A nanobody against a helix-turn-helix protein, swap by swap

The target is a helix-turn-helix domain-containing protein from Cupriavidus sp. amp6, shown here as a stretch that may be only one domain of it. Helix-turn-helix folds are best known for binding DNA. The binder is a nanobody of 123 residues. Every structure here, and every gain or loss in binding, comes from a computer model's prediction and not from a measurement.

Target sequence: MKCTIELNDVEKRTLQELALGHPYEDFRARGQGMVLLDAGQRVHEIATQLDVSKKTVYNWMNAWREKGLCGLLNGHKGGRPRSLSEDM
Starting nanobody: QVQLVESGGGLVQAGGSLRLSCAASESLSSLDRVGWFRQAPGPEREFVATIYIETGFTYYRNSVKGRFTISRDNAKNTVYLQMNNMKPEDTAVYYCAAVLRGRSSSDRSPRYWGQGTQVTVSS

Predicted starting complex, target first:
């Protein structure tokens, strides 16, 4: 039943900015995934679009529900940073 | 309660373009977001694109990125979907959907749907 996420205004802004500007790709993907859930895209389609498993998307949803942004930022694995947004 | 009326559907050859319009009965400023969904033969409507009204941020399903553009005209209370380089797999009934802005950060807002407009892409 809880296959959807609804974000309040502050949460939307935060996750939209995470999706656009975070230096690590996996955090950008998590931000994008959460906003796509809010926008109405289905978990399996998000998984395909972001090249992750459905389980990964459900883990993002659970982490967000449990701890909010802190949950999403836990377990950072280090992706390829975007070179244009990477600061020295 | 928001009324949404889609228009602009029709028959187009592969590679062609169409623009869909979604006219809202209320000011777009009263909406949180407006999106387009589509349903081909099958059980589910699939997400196509959404625009968040306050920020202007847009999000797309991957298969339409670079080909489709969602936009809005606040003065006309209308959201558009410009569909370029269309493919037979884009054939579907396209639905406009809107979510009203909540009164507080904790309010849940329902999603309202238009009646749909048929888009057919022939090869």
């Amino acid at each position: 039943m809880k296959c959807t996420i609804e974000l309040n205004d502050v949460e939307k802004r935060t996750l939209q900015e995470l999706a656009l500007g975070h230096p690590y790709e996996d955090f950008r993907a998590r931000g994008q995934g959460m906003v796509l859930l809010d926008a109405g895209q289905r978990v399996h389609e998000i998984a395909t679009q972001l090249d992750v498993s459905k389980k990964t998307v459900y883990n993002w949803m659970n982490a967000w529900r449990e701890k909010g942004l802190c949950g999403l930022l836990n377990g950072h694995k280090g992706g390829r940073p975007r070179s244009l947004s990477e600061d020295m | 309660q928001v009324q949404l009326v889609e228009s602009g559907g029709g028959l187009v050859q592969a590679g062609g373009s169409l623009r869909l319009s979604c006219a809202a009965s209320e000011s777009l400023s009263s909406l949180d977001r407006v999106g387009w969904f589509r349903q081909a033969p099958g059980p589910e409507r699939e997400f196509v694109a959404t625009i968040y009204i306050e920020t202007g941020f847009t999000y797309y399903r991957n298969s339409v990125k670079g080909r489709f553009t969602i936009s809005r005209d606040n003065a006309k209370n209308t959201v558009y979907l410009q569909m370029n380089n269309m493919k037979p797999e884009d054939t579907a009934v396209y639905y406009c959907a809107a979510v009203l802005r909540g009164r507080s950060s904790s309010d849940r807002s329902p999603r309202y749907w238009g009646q749909g407009t048929q888009v057919t892409v022939s090869s």

Residues are numbered sequentially along each chain, not by an antibody scheme. The target's site has two main helical parts. One runs from D9 to L20, with charged D9, E11, K12, R13 and E17 beside Q16, A19 and L20. The other includes V35, L36, D38 and A39, and leads through a loop, G40 to R42, towards H44, E45 and Q49. Greasy and charged surfaces therefore sit side by side.

The starting nanobody meets this site with its three loops, the CDRs, and with framework residues. In the framework, F47 rests on the target's A39 and Q41, E44 forms a salt bridge with R42, R61 forms one with E45, and F37 sits against G40. Each variant below applies one or more swaps to the incumbent, the best design so far, and replaces it only if it is predicted to do better.

1. Q: F57 in CDR2 lies against the target's Q16 and L20. The first variant makes one swap, F57→Y, which keeps the aromatic ring and adds a hydroxyl. Does that polar group matter here?
A: The swap is predicted to be neutral, so the starting design remains the incumbent. Y57 keeps the contacts with Q16 and L20 and adds a hydrogen bond to E17. Probably the ring already does most of the work at this spot, and the extra polar contact adds little.

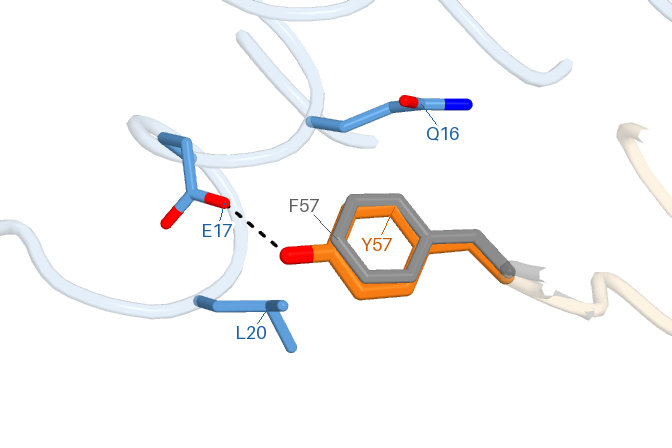
F57→Y in close-up, with the old side chain gray, the new one orange and the target's Q16, E17 and L20 blue. The close-ups each come from a single predicted structure, whose polar contacts are dashed; the text goes by what most predictions agree on, which may be fewer bonds.

2. Q: This variant combines Y59→F in CDR2 with G102→K and R103→Y in CDR3. Y59 lies against the target's Q16, V35 and L36, while G102 and R103 have no lasting contact with the target. What do the three do together?
A: They are predicted to be beneficial, and the variant becomes the incumbent. F59 now rests on Q16, A19, L20 and V35, while K102 and Y103 still make no lasting contact. Y52 shifts too, gaining Q16 but losing K12 and its contacts with A39. A ring without a hydroxyl suits the greasy A19, L20 and V35, which may be part of the gain, but the three swaps cannot be separated.

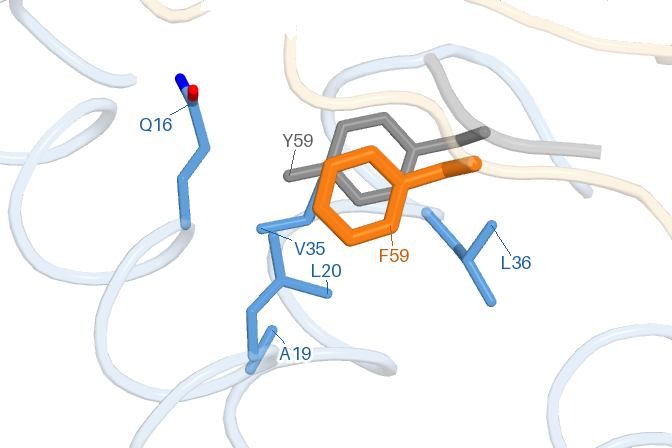
Y59→F in close-up, with the target's Q16, A19, L20, V35 and L36.

3. Q: D32 in CDR1 forms a salt bridge with the target's K12, yet it also sits near D9, which carries the same negative charge. The only swap is D32→G. Which counts for more, the attraction or the repulsion?
A: The variant scores above the incumbent in the prediction and takes its place. G32 only brushes K12, so the salt bridge is gone. Elsewhere R33 gains contact with A39, Y52 regains K12, and K102 forms a salt bridge with E6. Relief from the like charge at D9 probably outweighs the lost pairing.

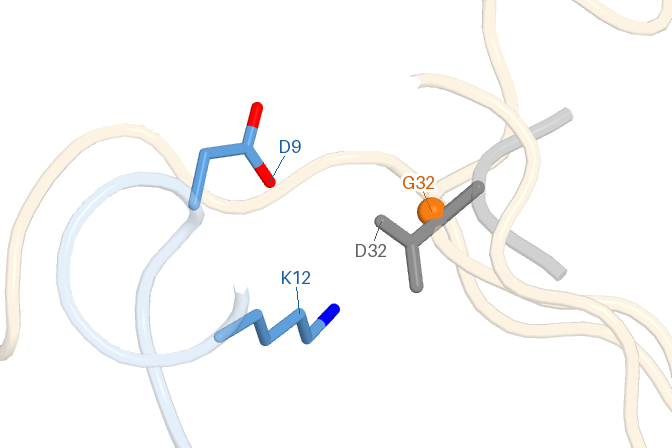
D32→G in close-up, with the target's D9 and K12.

4. Q: Three swaps come together: R33→N in CDR1, F59→Y in CDR2 and Y103→R in CDR3. R33 forms a salt bridge with the target's D38, bonds to its backbone and touches A39, though it sits near the like-charged K12. F59 covers Q16, A19, L20 and V35, and Y103 grazes N8 and D9. How does the set fare?
A: It is predicted to be strongly deleterious, and the incumbent stays. The model no longer settles on a way for the two proteins to fit, so there are no new contacts to read. Losing the positive charge opposite D38 may contribute, but no single swap can be blamed.

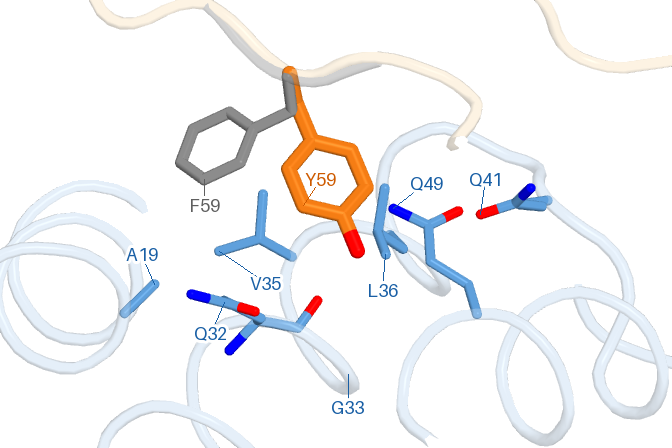
F59→Y laid onto the earlier design's pose, with the target's A19, Q32, G33, V35, L36, Q41 and Q49.

5. Q: Y52 in CDR2 touches the target's K12, Q16 and V35, and hydrogen-bonds to D38 and to the backbone of V35. R101 in CDR3 forms a salt bridge with D9. The swaps are Y52→Q and R101→G. Can the interface do without both side chains?
A: A large loss is predicted, and the incumbent holds. The placement of the nanobody becomes uncertain, leaving no contacts to compare. Glutamine is polar but has no aromatic ring, and glycine has no charge to offer D9. Either change could be responsible, or both.

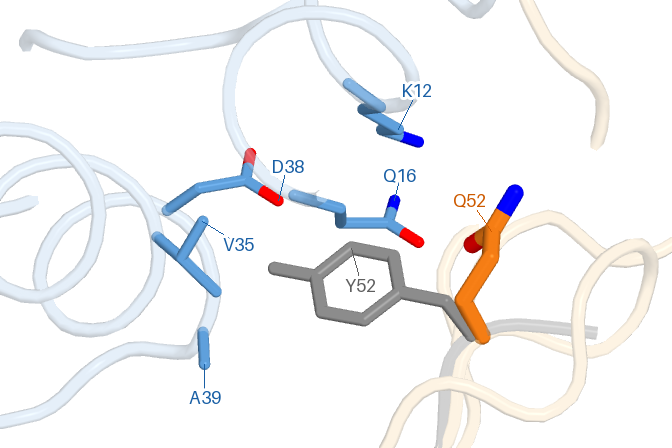
Y52→Q laid onto the earlier design's pose, with the target's K12, Q16, V35, D38 and A39.

6. Q: Here Y52→F keeps the ring but removes the hydroxyl, and it comes with K102→N and Y103→I in CDR3. Y52 has the contacts just described. K102 forms a salt bridge with the target's E6, sits against N8 and pairs with D9 through its backbone, while Y103 only grazes N8 and D9. What happens?
A: The variant falls far below the incumbent in the prediction, and is not carried forward. Again the model finds no dependable fit. Phenylalanine cannot hydrogen-bond through its side chain as Y52 does, and asparagine lacks the charge that K102 offers E6, so two useful features go at once. Their shares are unknown.

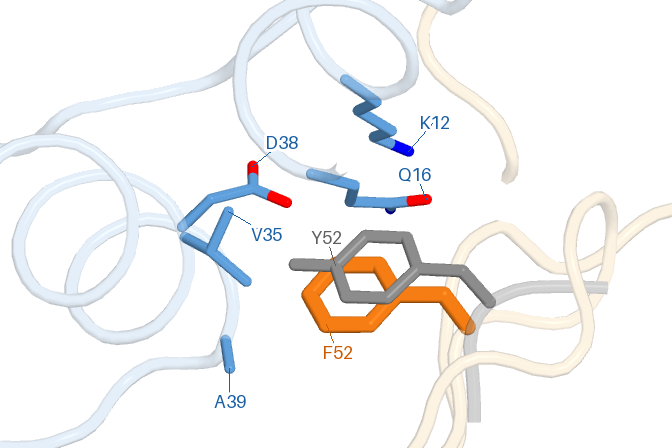
Y52→F in close-up, with the target's K12, Q16, V35, D38 and A39.

7. Q: Now R33 is changed alone, by R33→I. The arginine forms a salt bridge with the target's D38, bonds to its backbone and rests on A39, with K12 close by. Can a greasy side chain stand in?
A: It is predicted to diminish binding greatly, so the incumbent stays. No reliable pose emerges. As this is a single swap, the loss belongs to it: isoleucine has neither charge nor polarity to offer D38, which is the likely reason.

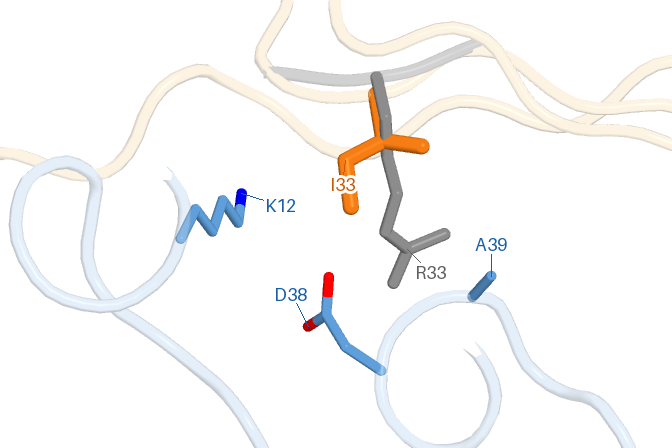
R33→I laid onto the earlier design's pose, with the target's K12, D38 and A39.

8. Q: S105 in CDR3 makes only a glancing contact with the target's N8, and acidic E11 is not far off. The single swap is S105→H, from a small polar side chain to a larger aromatic one. Is there room for it, and use?
A: The prediction puts it far behind the incumbent, which is kept. The model cannot place the variant with confidence. S105 has so little contact to lose that the contacts do not explain so large an effect.

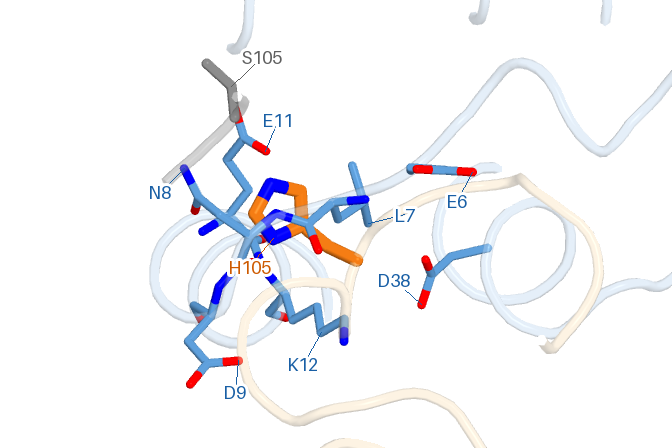
S105→H laid onto the earlier design's pose, with the target's E6, L7, N8, D9, E11, K12 and D38.

9. Q: Two central residues change together, R33→F in CDR1 and Y52→H in CDR2. R33 pairs with the target's D38, and Y52 touches K12, Q16 and V35 while bonding to D38 and the backbone of V35. Do two different rings serve as well?
A: Together they are predicted to be strongly deleterious, and the incumbent remains. The complex loses its well-defined arrangement. Phenylalanine, like isoleucine before it, brings no charge or polarity to D38. The histidine's part cannot be told apart.

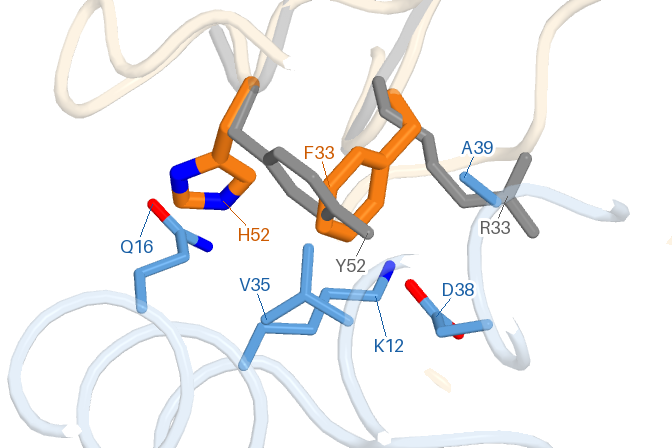
Y52→H and R33→F laid onto the earlier design's pose, with the target's K12, Q16, V35, D38 and A39.

10. Q: R101 in CDR3 rests on the target's D9 and forms a salt bridge with it. The one swap, R101→K, keeps the positive charge on a different side chain. Is the charge enough?
A: Not quite, it seems: the variant comes out behind in the prediction, though without a collapse, and the incumbent stays. K101 still lies against D9, but the salt bridge is no longer seen. F57 picks up contact with E17, which does not make up the difference. The missing salt bridge is the likely cause.

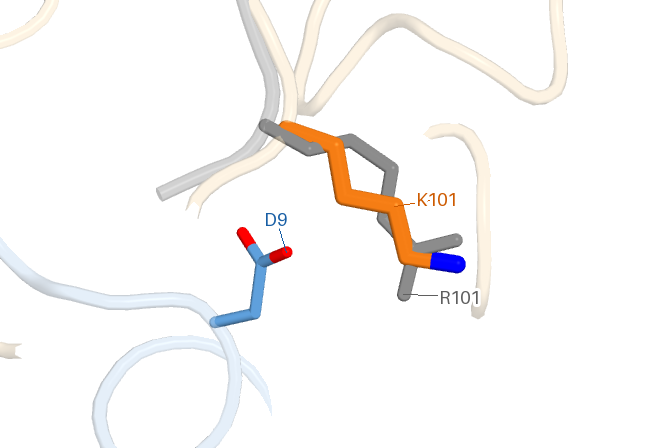
R101→K in close-up, with the target's D9.

11. Q: This variant carries G32→F in CDR1 with L100→M and D107→E in CDR3. G32 and L100 each just reach the target's K12, and D107 just reaches E6. What follows from changing three such lightly placed residues?
A: A severe loss is predicted, and the incumbent is unchanged. The modelled fit breaks down. Phenylalanine is far larger than glycine, whereas the other two swaps are mild, so bulk at position 32 is a reasonable suspect. The variant does not prove it.

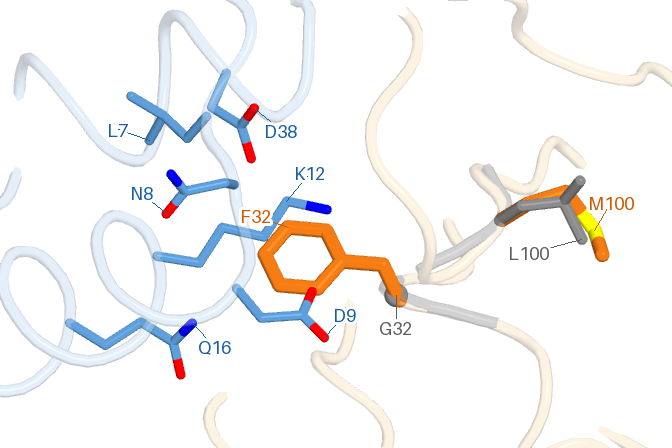
G32→F and L100→M laid onto the earlier design's pose, with the target's L7, N8, D9, K12, Q16 and D38.

12. Q: T50 in CDR2 sits against the target's A39. T50→W, made alone, puts a very large aromatic side chain there. Does more surface bring more contact?
A: This one is predicted to be deleterious by a wide margin, leaving the incumbent in place. The model offers no trustworthy pose. Tryptophan is much bigger than threonine, and the close contact with A39 probably leaves no space for it.

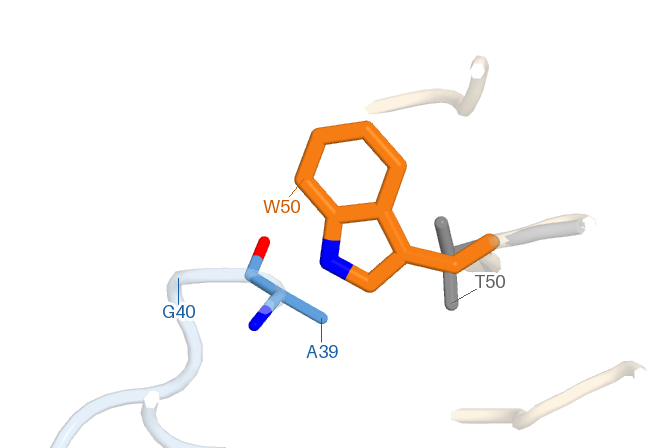
T50→W laid onto the earlier design's pose, with the target's A39 and G40.

13. Q: The swaps are R33→E, Y52→W and R108→K. R33 pairs with the target's D38, Y52 spans K12, Q16, V35 and D38, and R108 in CDR3 slightly touches E6. How does the set do?
A: It scores far below the incumbent in the prediction and is dropped. No clear binding arrangement survives. Glutamate turns an attraction to D38 into a repulsion, a likely contributor, but the tryptophan may matter as well.

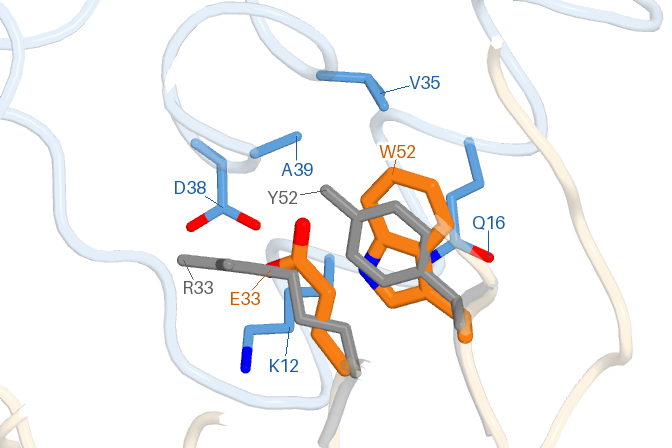
Y52→W and R33→E laid onto the earlier design's pose, with the target's K12, Q16, V35, D38 and A39.

14. Q: S104 in CDR3 lightly meets the target's N8. S104→L, the only swap, trades a small polar side chain for a greasy one. Does it find a partner?
A: It does, yet a loss is predicted, and the incumbent stays. L104 rests on V10, and R108 gains contact with E6. Contacts are added and none is listed as lost, so they do not explain the result.

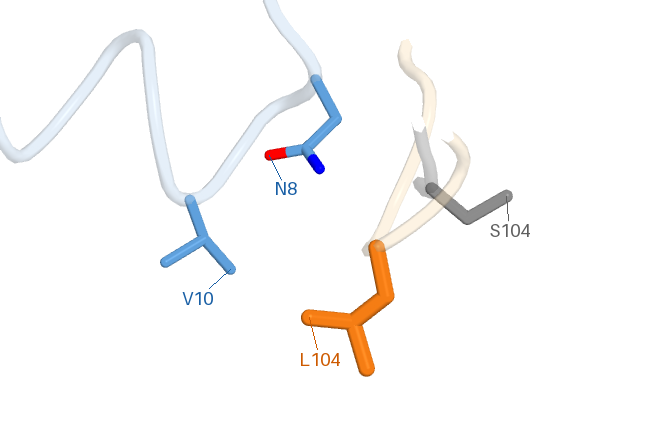
S104→L in close-up, with the target's N8 and V10.

15. Q: Two positions seen before now change together, by R33→N and S105→H. R33 has its salt bridge with the target's D38 and its contact with A39, near K12. S105 grazes N8. What does the pair do?
A: The pair is predicted to boost binding, and this variant becomes the incumbent. N33 makes only light contact with K12, D38 and A39, but H105 hydrogen-bonds to E11, and the binder's R111 now bonds to the backbone of D38 and A39. R111 may make up for the lost arginine. S105→H failed alone on this same background, so the benefit depends on the combination.

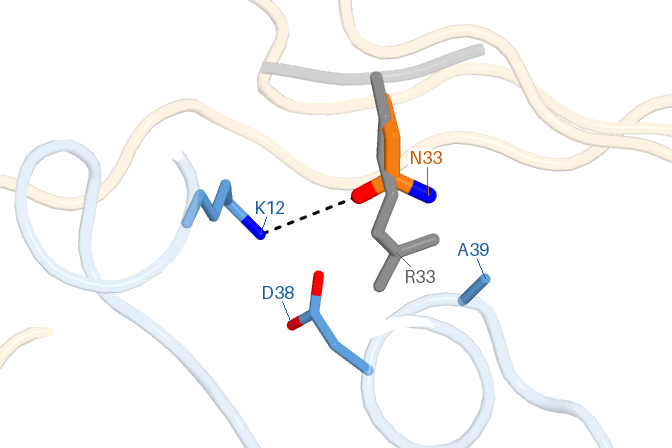
R33→N in close-up, with the target's K12, D38 and A39.

16. Q: G32 in CDR1 only skims the target's K12. G32→S, made alone, adds a small, uncharged polar group. Is that enough to matter?
A: Yes, a gain is predicted, and the variant is the new incumbent. S32 hydrogen-bonds to K12, and H105 now also rests on N8. Y52 loses its contact with K12, while E54 is no longer close to the like-charged D9. Serine probably helps by reaching K12 without bringing a negative charge near D9.

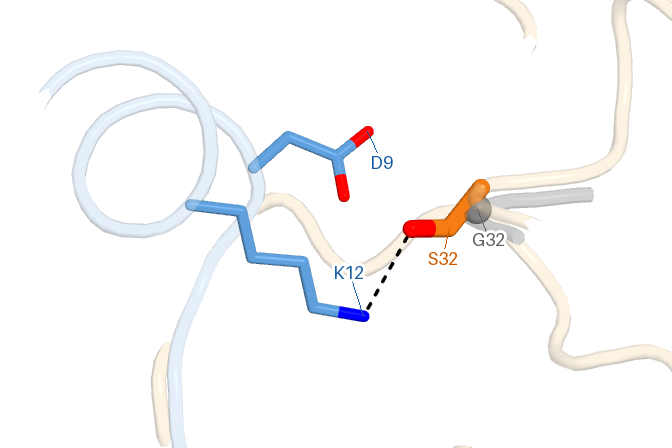
G32→S in close-up, with the target's D9 and K12.

17. Q: F59 in CDR2 covers the target's Q16, A19, L20 and V35. The single swap F59→L stays greasy but gives up the ring. Is greasiness all that is needed?
A: Apparently not: the variant is predicted to be strongly deleterious, and the incumbent stays. L59 touches V35 and L36 but loses Q16, A19 and L20. Y52 regains contacts with K12 and A39, but H105 lets go of N8 and E11, and K102 loses a backbone bond to D9. A smaller side chain without a ring probably covers too little of this patch.

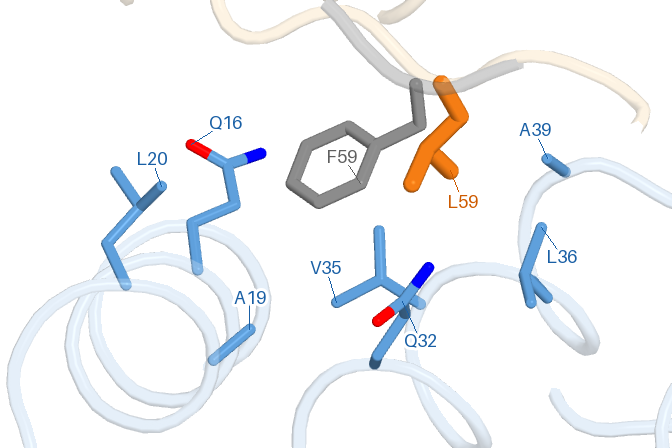
F59→L in close-up, with the target's Q16, A19, L20, Q32, V35, L36 and A39.

18. Q: S32 hydrogen-bonds to the target's K12. The swap S32→P replaces it with a nonpolar residue of modest size. Can position 32 take it?
A: A large loss is predicted, and the incumbent holds. The model cannot settle the pose. Proline's side chain cannot make the hydrogen bond, but glycine lacked it too and kept a clear pose, so that loss alone does not explain the result.

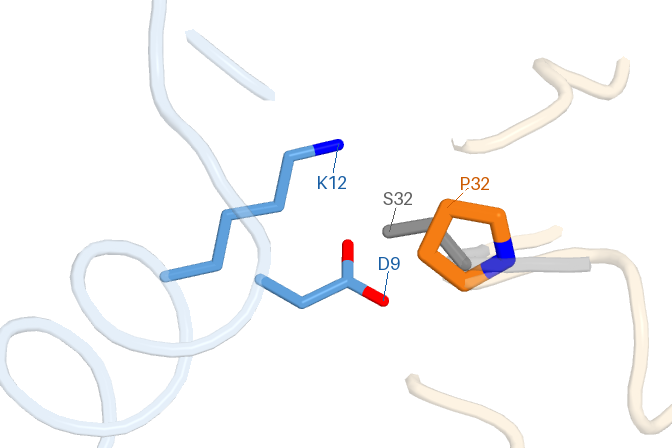
S32→P laid onto the earlier design's pose, with the target's D9 and K12.

The best design overall is therefore the variant that gained G32→S. It differs from the starting nanobody by D32→S, R33→N, Y59→F, G102→K, R103→Y and S105→H, and is predicted to bind far better than the start.

Final nanobody: QVQLVESGGGLVQAGGSLRLSCAASESLSSLSNVGWFRQAPGPEREFVATIYIETGFTFYRNSVKGRFTISRDNAKNTVYLQMNNMKPEDTAVYYCAAVLRKYSHSDRSPRYWGQGTQVTVSS

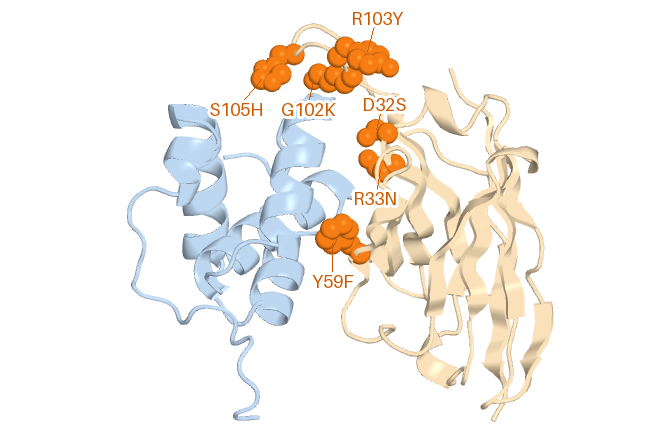
The whole final complex, with the target pale blue, the binder pale orange and the side chains that differ from the start as orange spheres.

What does this target want from a binder? The predictions favor an aromatic side chain at position 59, over the target's Q16, A19, L20 and V35. Phenylalanine serves well and leucine fails, while the comparison with tyrosine is clouded by other swaps. At 57 either phenylalanine or tyrosine will do. Tyrosine at 52 looks valuable, since every variant that replaces it fails, but each also changes something else. Position 50, against A39, should stay small.

Opposite the acidic residues, the predictions favor arginine at 101, where lysine is weaker against D9. Lysine at 102 pairs with E6, though its own effect was never isolated. Position 32, between K12 and D9, does best with a small, uncharged polar residue; aspartate scores lower, proline fails, and phenylalanine fails in company. Positions 33 and 105 should be considered together: asparagine with histidine works, whereas histidine beside arginine 33 does not, and asparagine alone remains untested. Greasy residues at 33 are best avoided, as isoleucine shows by itself, and glutamate fared badly in a mixed set. Leucine at 104 is also disfavored, despite the contact it gains.

The framework contacts of F37, E44, F47 and R61 persist from start to finish and were never changed, so their worth is presumed, not tested.